User: The target is a YCII-related domain-containing protein from Streptomyces, possibly a single domain of it: MRLVYVAMTCKAAKPVTDPEVVNSALRWADHEHGALEHARIHMSRTGACAVLFINSRAPADAQDYCRKLVIQALDGEPALAGWSLSECTPLPSL

The starting binder is this nanobody: EVQLVESGGGLVQAGGSLRLSCVASGIDIDELVVAWYRQPPGNERDWVATIVDDKIRYADSVKGRFTVSRDNAKNTLYLQMNSLEPEDTATYYCWDPLLRIWGQGTLVTVSS

This is the structural model for those sequences.
Amino acid sequence: MRLVYVAMTCKAAKPVTDPEVVNSALRWADHEHGALEHARIHMSRTGACAVLFINSRAPADAQDYCRKLVIQALDGEPALAGWSLSECTPLPSL
Amino acid sequence: EVQLVESGGGLVQAGGSLRLSCVASGIDIDELVVAWYRQPPGNERDWVATIVDDKIRYADSVKGRFTVSRDNAKNTLYLQMNSLEPEDTATYYCWDPLLRIWGQGTLVTVSS
């Protein structure tokens, strides 16, 4: 099980506050591989951060997979318009 | 505002057992991704176990000897350590990667 920290920034005046909006977008973006086993999401005033749990179905580079996954999720969800990926960092020792 | 506080460390003989606690404040522990890490003296922190919801993962070196459990009513995560070996000697930390917070650590010393 590989863990990746991601941070997303929103510059909109009325940011989304429901983490299910982010979770659904990530699940949609992961439809081809089914590699996102779990996402733990924390919403903030300026965006969101999450820990993504990536199983062995994803390509070997989990950080690269998560970067692409988040970008695709943000592009595919109209409620997240204006959101961008600001950090994508593998977590230590897993 | 959010804090994690570890306790339960001490001196124990090889083959013995200890139970560590991680008490969360400022947030419900079931909202966290909680991991146990350990830092042997003079070494880097090594991952021990992770719990998210009801899924638990263990490092190979502790699998079968250590058990993680959670008590939401006490806002506490536990690490039950059995069959302790001198190589388990370390400061043990609980950590939440989502909010990037560490506890202060609790020292476990296993003597042969």

Where does it sit?

Expert: It lies across the target's strands, around Arg40, His42, Val51 and Phe53, and reaches the loop from Leu91 to Leu94. The binder's CDR3 supplies hydrophobic contacts, while its Asp53, Lys55 and Arg100 form salt bridges with the target's Arg40, Glu37 and Glu87, respectively. Numbering is sequential along each chain, not by an antibody scheme.

The structures, and every verdict on whether binding rises, falls or holds, are computed rather than measured. Each round changes the binder and is compared with the parent sequence, the best design up to then.

User: What happens with Leu98 to Asn and Leu99 to Phe, both in CDR3?

Expert: The pair is predicted to be strongly deleterious. Leu98 normally rests against the target's Arg40, His42, Cys49, Ala50 and Val51, and Leu99 against His42. The variant has no reliable pose, so its contacts are unknown, but polar Asn is plausibly a poor match for that largely nonpolar patch.

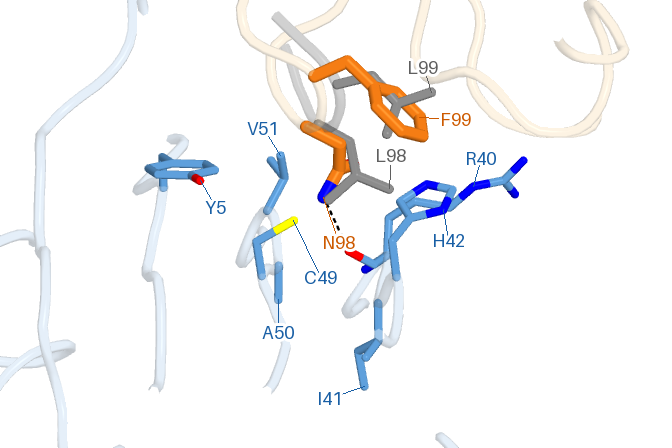
Leu98 to Asn and Leu99 to Phe near the target's Arg40, His42 and Val51, with old side chains gray, new ones orange and target residues blue. Throughout, dashed lines are the polar contacts of just the one model drawn; the description keeps to bonds found in a majority of the models.

User: And Asp53 to Tyr in CDR2, with Arg100 to Tyr in CDR3?

Expert: This is expected to be a much weaker binder. Besides its salt bridge, Asp53 hydrogen-bonds to the target's His38, and Arg100 lies against the target's Tyr5. No dependable placement emerges, perhaps because uncharged tyrosines can replace neither salt bridge.

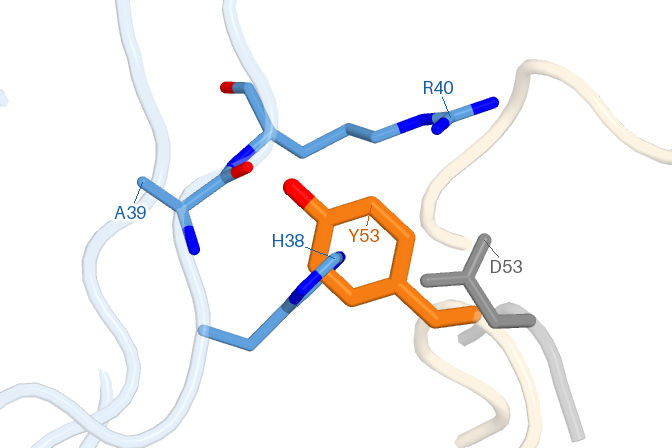
Asp53 to Tyr by the target's His38 and Arg40, with the variant laid onto the parent's pose.

User: How about Asp30 to Ser in CDR1, with Leu98 to Gly?

Expert: Together they are predicted to impair binding, and the pose becomes uncertain. Asp30 hydrogen-bonds to the target's Arg40 through its backbone, which Ser could also do. Gly removes the whole Leu98 side chain, making it the likelier cause.

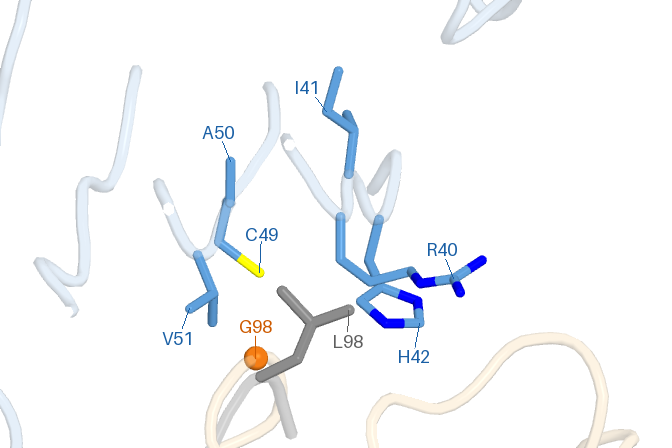
Leu98 to Gly beside the target's Arg40, His42 and Val51.

User: What about Leu98 to Val with Arg100 to Tyr?

Expert: Binding is predicted to be greatly impaired, with no trustworthy pose. Val is hydrophobic but shorter than Leu and may not span the patch from the target's His42 to Val51. Tyr also gives up the charge facing Glu87.

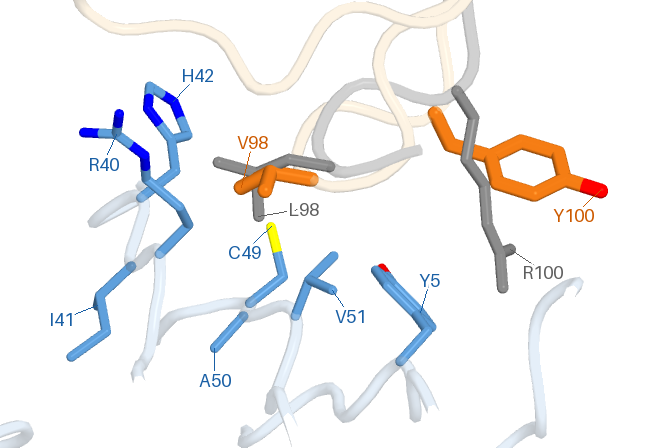
Leu98 to Val and Arg100 to Tyr near the target's Tyr5, His42 and Val51.

User: What do Val52 to Thr and Asp53 to Glu do in CDR2?

Expert: They are predicted to be deleterious, and the binder's position is unresolved. Thr puts a hydroxyl where Val52 meets the target's Phe53 ring. Glu keeps the charge but is longer, which might misalign it with the target's His38 and Arg40.

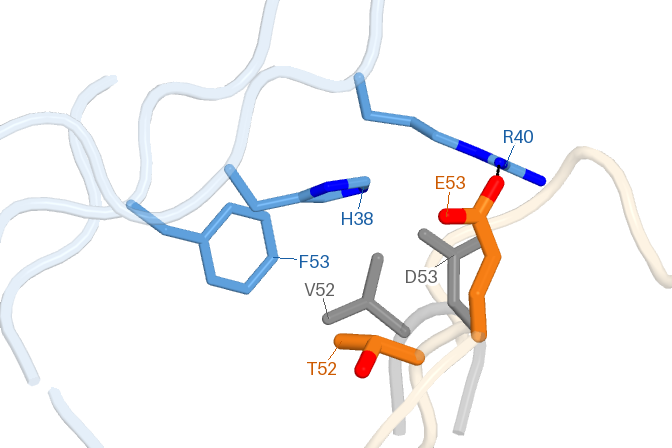
Val52 to Thr and Asp53 to Glu by the target's His38, Arg40 and Phe53.

User: Suppose Val52 to Thr comes with Leu32 to Gly in CDR1?

Expert: A weaker binder is expected, again without a settled pose. Leu32 only grazes the target's Arg40, though Gly could loosen CDR1. Thr52 recurs from the previous round, hinting that the target's Phe53 prefers a nonpolar neighbour, but it is never tested alone.

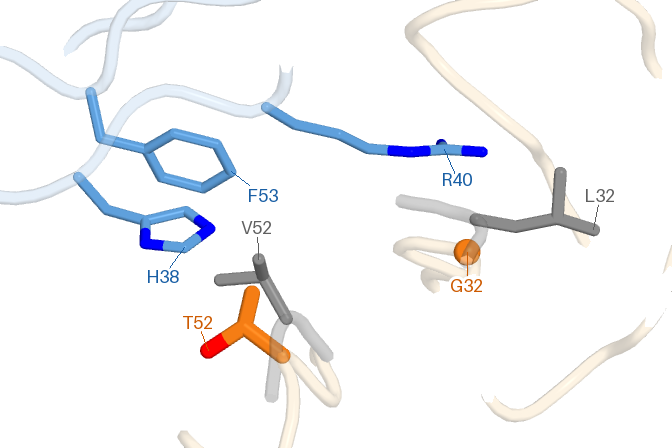
Val52 to Thr and Leu32 to Gly near the target's Arg40 and Phe53.

User: And Leu32 to Asp with Leu98 to Phe?

Expert: This combination is predicted to be about neutral, so the parent sequence stays. Phe98 keeps Leu's partners and adds the target's Tyr5, while Asp32 hydrogen-bonds to His42. The binder's Trp95 gains the target's Pro92, but Pro97 loses Leu91 and Leu99 loses His42. The gains and losses may cancel.

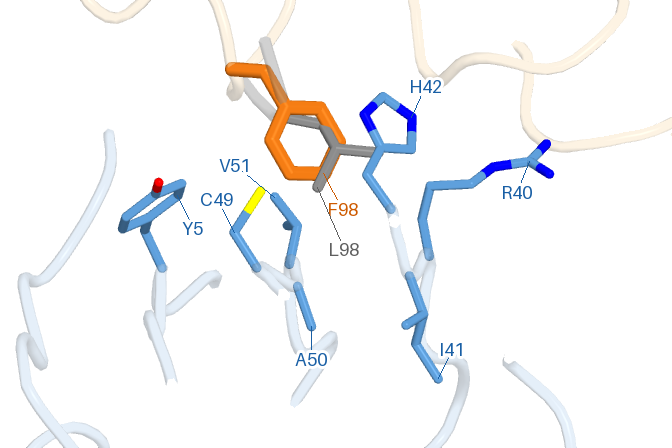
Leu98 to Phe among the target's Tyr5, Arg40, His42 and Val51.

User: What of Asp53 to Trp, with Pro97 to Arg in CDR3?

Expert: The predicted effect is severely deleterious, and no credible pose is found. Trp cannot form the salt bridge to the target's Arg40. Arg brings a charge to where Pro97 touches the target's hydrophobic Val51 and Leu91. Either could be responsible.

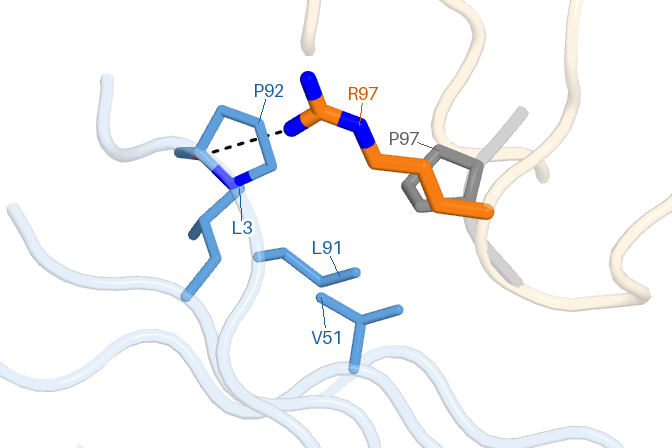
Pro97 to Arg near the target's Val51, Leu91 and Pro92.

User: How do Arg57 to Lys in CDR2 and Pro97 to Met fare?

Expert: They are predicted to improve binding greatly, and the variant becomes the parent sequence. Arg57 has no consistent target contact, whereas Lys57 lies against Leu94. Met97 trades Pro's contact with Val51 for Pro92 and keeps Leu91. Both flexible side chains seem to suit the target's hydrophobic loop, so neither gets sole credit.

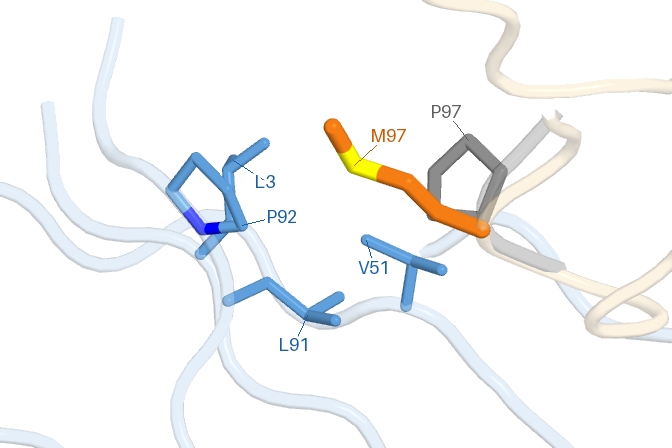
Pro97 to Met near the target's Val51, Leu91 and Pro92.

User: From that parent, what about Lys57 to Phe and Arg100 to Gly?

Expert: A far weaker binder is expected, with no reliable placement. Gly strips away the side chain that meets the target's Tyr5 and Glu87. Rigid Phe may also fit against the target's Leu94 less easily than Lys.

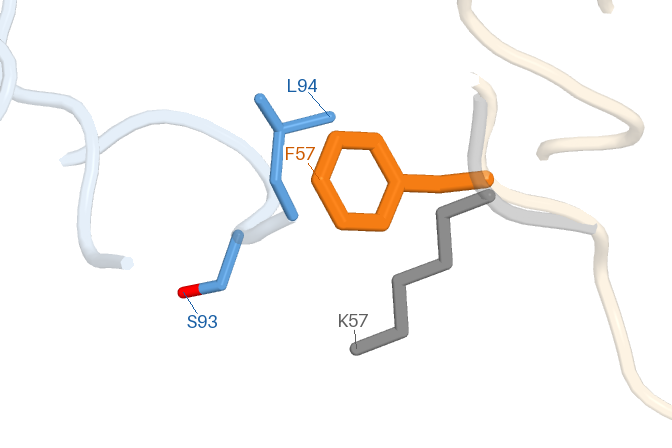
Lys57 to Phe by the target's Ser93 and Leu94, with the variant laid onto the parent's pose.

User: And Val33 to Leu in CDR1, with Leu98 to Trp?

Expert: These are predicted to impair binding heavily. Leu33 adds the target's Phe53 to Val33's partners, Arg40 and Val51. Trp98 gains Ile41 and a hydrogen bond to Arg40's backbone but leaves Cys49 and Ala50. CDR1's backbone bonding to Arg40 moves from Asp30 and Leu32 to Glu31, and Met97 loses Pro92. The added bulk may keep the binder from seating well.

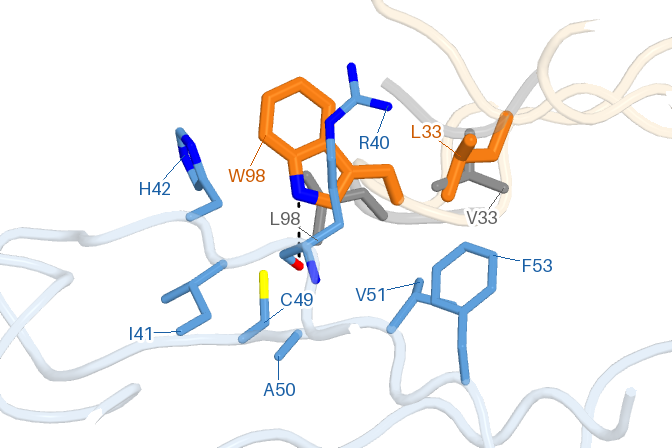
Leu98 to Trp and Val33 to Leu by the target's Arg40, Ile41, Val51 and Phe53.

User: What about Val33 to Tyr, with Thr50 to Val in CDR2?

Expert: They are predicted to be highly deleterious. Tyr33 adds a hydrogen bond to the target's Arg40 and contact with Phe53. Val50 keeps Leu94 and adds Pro92, and Lys57 bonds to Ser93's backbone. Leu32 loses its bond to Arg40 and Met97 loses Pro92, but the contacts do not readily explain so large a drop.

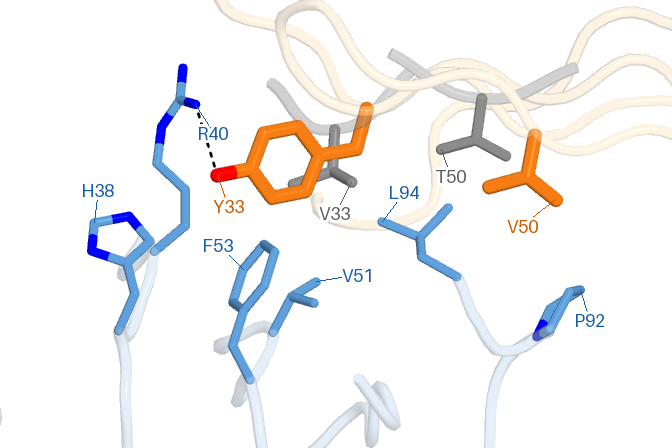
Val33 to Tyr and Thr50 to Val near the target's Arg40, Phe53, Pro92 and Leu94.

User: How does Ile27 to Leu in CDR1 do with Leu98 to Tyr?

Expert: Binding is predicted to be badly impaired, and the pose is undetermined. Ile27 only brushes the target's His42, so suspicion falls more on Tyr98, which brings a ring and a hydroxyl to Leu's patch.

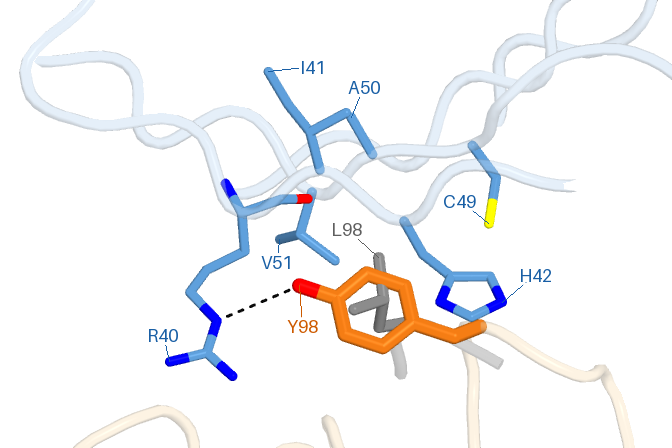
Leu98 to Tyr beside the target's Arg40, His42 and Val51.

User: And Leu98 to Tyr with Thr50 to Met?

Expert: This is expected to be a much weaker binder. The pose shifts: Tyr98 retains only the target's His42, and Met50 moves from Leu94 to Val51 and Phe53. The binder's Asp30, Leu32 and Val33 let go of Arg40. New contacts from its Glu31, Leu32 and Tyr37 apparently do not compensate.

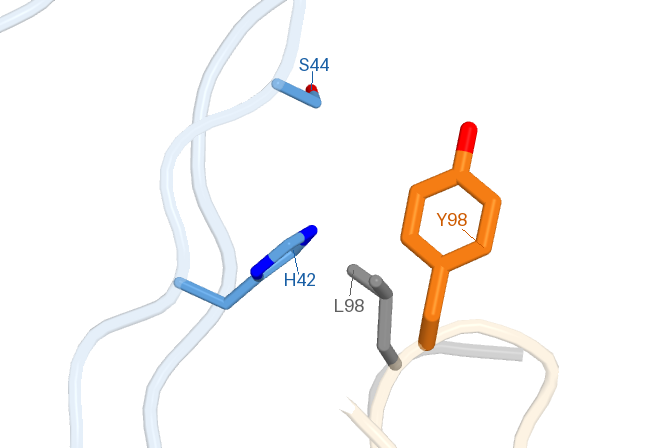
Leu98 to Tyr near the target's His42 and Ser44, with the old binder laid onto the new pose.

User: What happens with Val33 to Ile and Leu98 to Thr?

Expert: The pair is predicted to be very deleterious, yielding no convincing pose. Ile adds bulk against the target's Arg40 and Val51, while Thr, shorter and more polar than Leu, probably covers the neighbouring patch poorly.

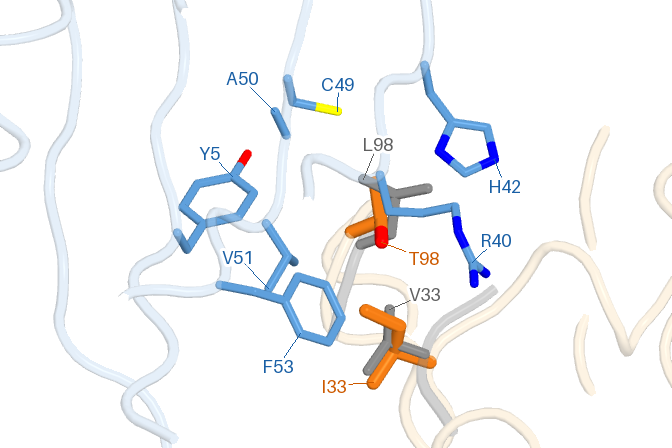
Leu98 to Thr and Val33 to Ile near the target's Arg40, His42, Val51 and Phe53.

User: What about Leu32 to Ala, with Lys55 to Arg in CDR2?

Expert: They are predicted to be beneficial, giving a new parent sequence. Lys55, by now only skimming the target's Met1, becomes an Arg that forms a salt bridge with Glu37 and leans on Leu94. Ala32 hardly meets Arg40, Glu31 takes over the backbone bonding from Asp30 and Leu32, and Val33 loses Val51. Arg's longer reach is a plausible explanation, though Ala32 may contribute.

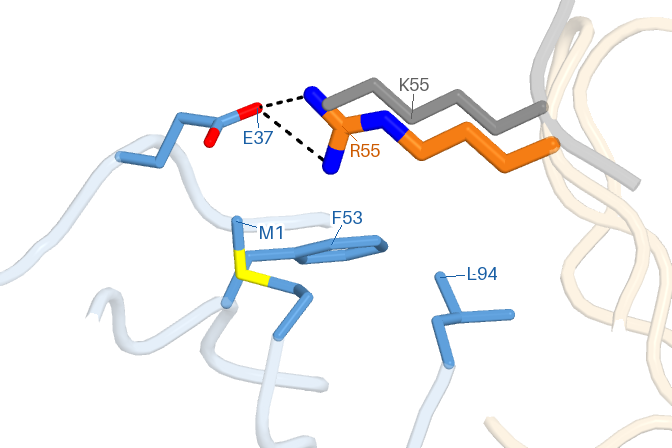
Lys55 to Arg among the target's Met1, Glu37, Phe53 and Leu94.

User: And Trp95 to Tyr in CDR3, with Leu98 to Tyr?

Expert: A large impairment of binding is predicted. Tyr95 keeps the target's Leu91 and adds Pro92, while Tyr98 keeps Leu's partners and hydrogen-bonds to Arg40. The binder's Tyr37 engages Pro92, Trp47 switches from Pro92 to Leu94, and Thr50 and Val52 lose Leu94. The contacts give no clear cause, but Tyr98 fares poorly in every pairing.

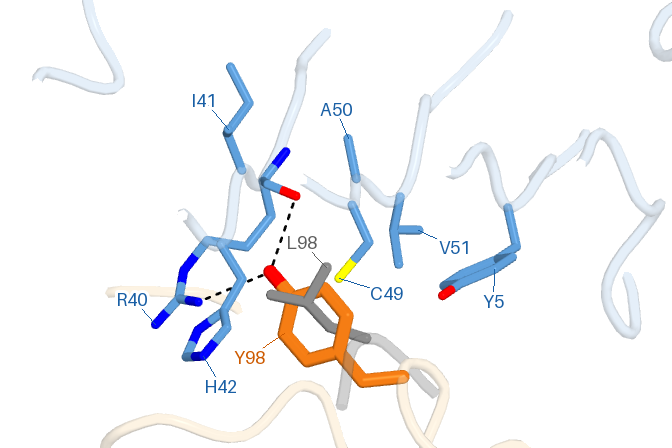
Leu98 to Tyr among the target's Tyr5, Arg40, His42 and Val51.

User: How about Arg55 to Trp with Leu98 to Met?

Expert: The result is expected to be a far weaker binder. Trp55 touches the target's His38, Phe53 and Leu94 but forfeits the Glu37 salt bridge, and Met98 loses Arg40. The binder's Tyr37 and Trp47 rearrange as in the previous round, Thr50 loses Leu94, and Val52 loses Phe53. The extra aromatic packing seems not to repay these losses.

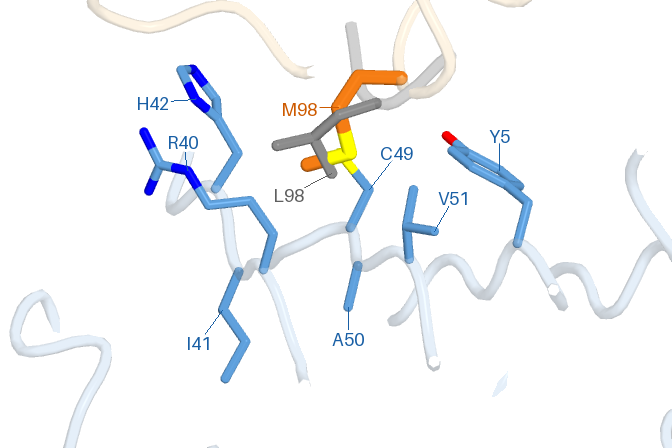
Leu98 to Met beside the target's Arg40, His42, Cys49 and Val51.

User: And Arg55 to Met with Arg100 to Ser?

Expert: They are predicted to be strongly deleterious. Met55 keeps the target's Leu94 but cannot pair with Glu37. Ser100 makes no lasting contact, giving up Tyr5 and Glu87, and Met97 loses Pro92. The missing salt bridges are the likely cause.

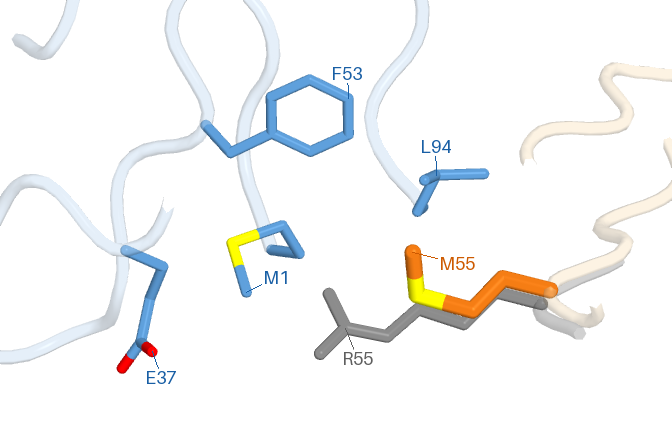
Arg55 to Met near the target's Glu37, Phe53 and Leu94.

User: Which design comes out best overall?

Expert: The one carrying Leu32 to Ala, Lys55 to Arg, Arg57 to Lys and Pro97 to Met. It has a confidently modelled interface and is expected to be a much stronger binder than the start.

Its sequence is: EVQLVESGGGLVQAGGSLRLSCVASGIDIDEAVVAWYRQPPGNERDWVATIVDDRIKYADSVKGRFTVSRDNAKNTLYLQMNSLEPEDTATYYCWDMLLRIWGQGTLVTVSS

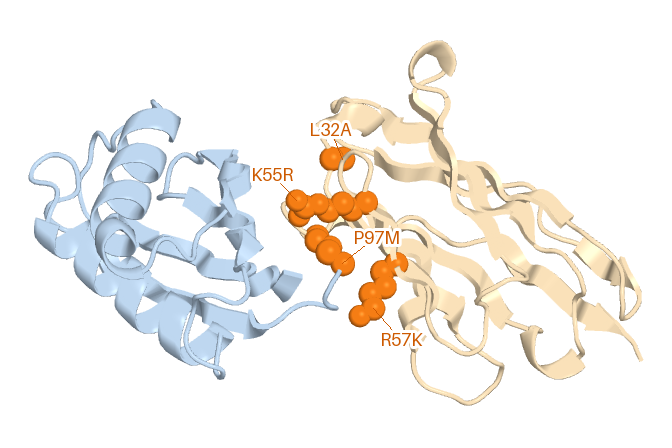
The whole final complex, with the target pale blue, the binder pale orange and the side chains that differ from the start as orange spheres.

User: So what does this target want from a binder?

Expert: The predictions favor a hydrophobic centre flanked by matched charges, though the paired changes make each position's role an inference. At the centre, they favor Leu at binder position 98, covering the target's Arg40, His42, Cys49, Ala50 and Val51. Phe is the only replacement seen in a neutral variant.

Around it, they favor Asp53 facing the target's Arg40, Arg55 facing Glu37, and Arg100 facing Glu87 and Tyr5. The target's Leu91 to Leu94 loop appears to suit flexible side chains with nonpolar stretches, such as Met97 and Lys57, supported by Trp47, Thr50 and Trp95. Compact Val33 and Val52 fit against the target's Arg40 and Phe53, respectively.

The predictions disfavor removing those charges, enlarging position 33, making position 52 polar, and putting small, polar or very bulky residues at 98. Added contacts alone are a poor guide, since several variants that gain them are still predicted to bind much more weakly.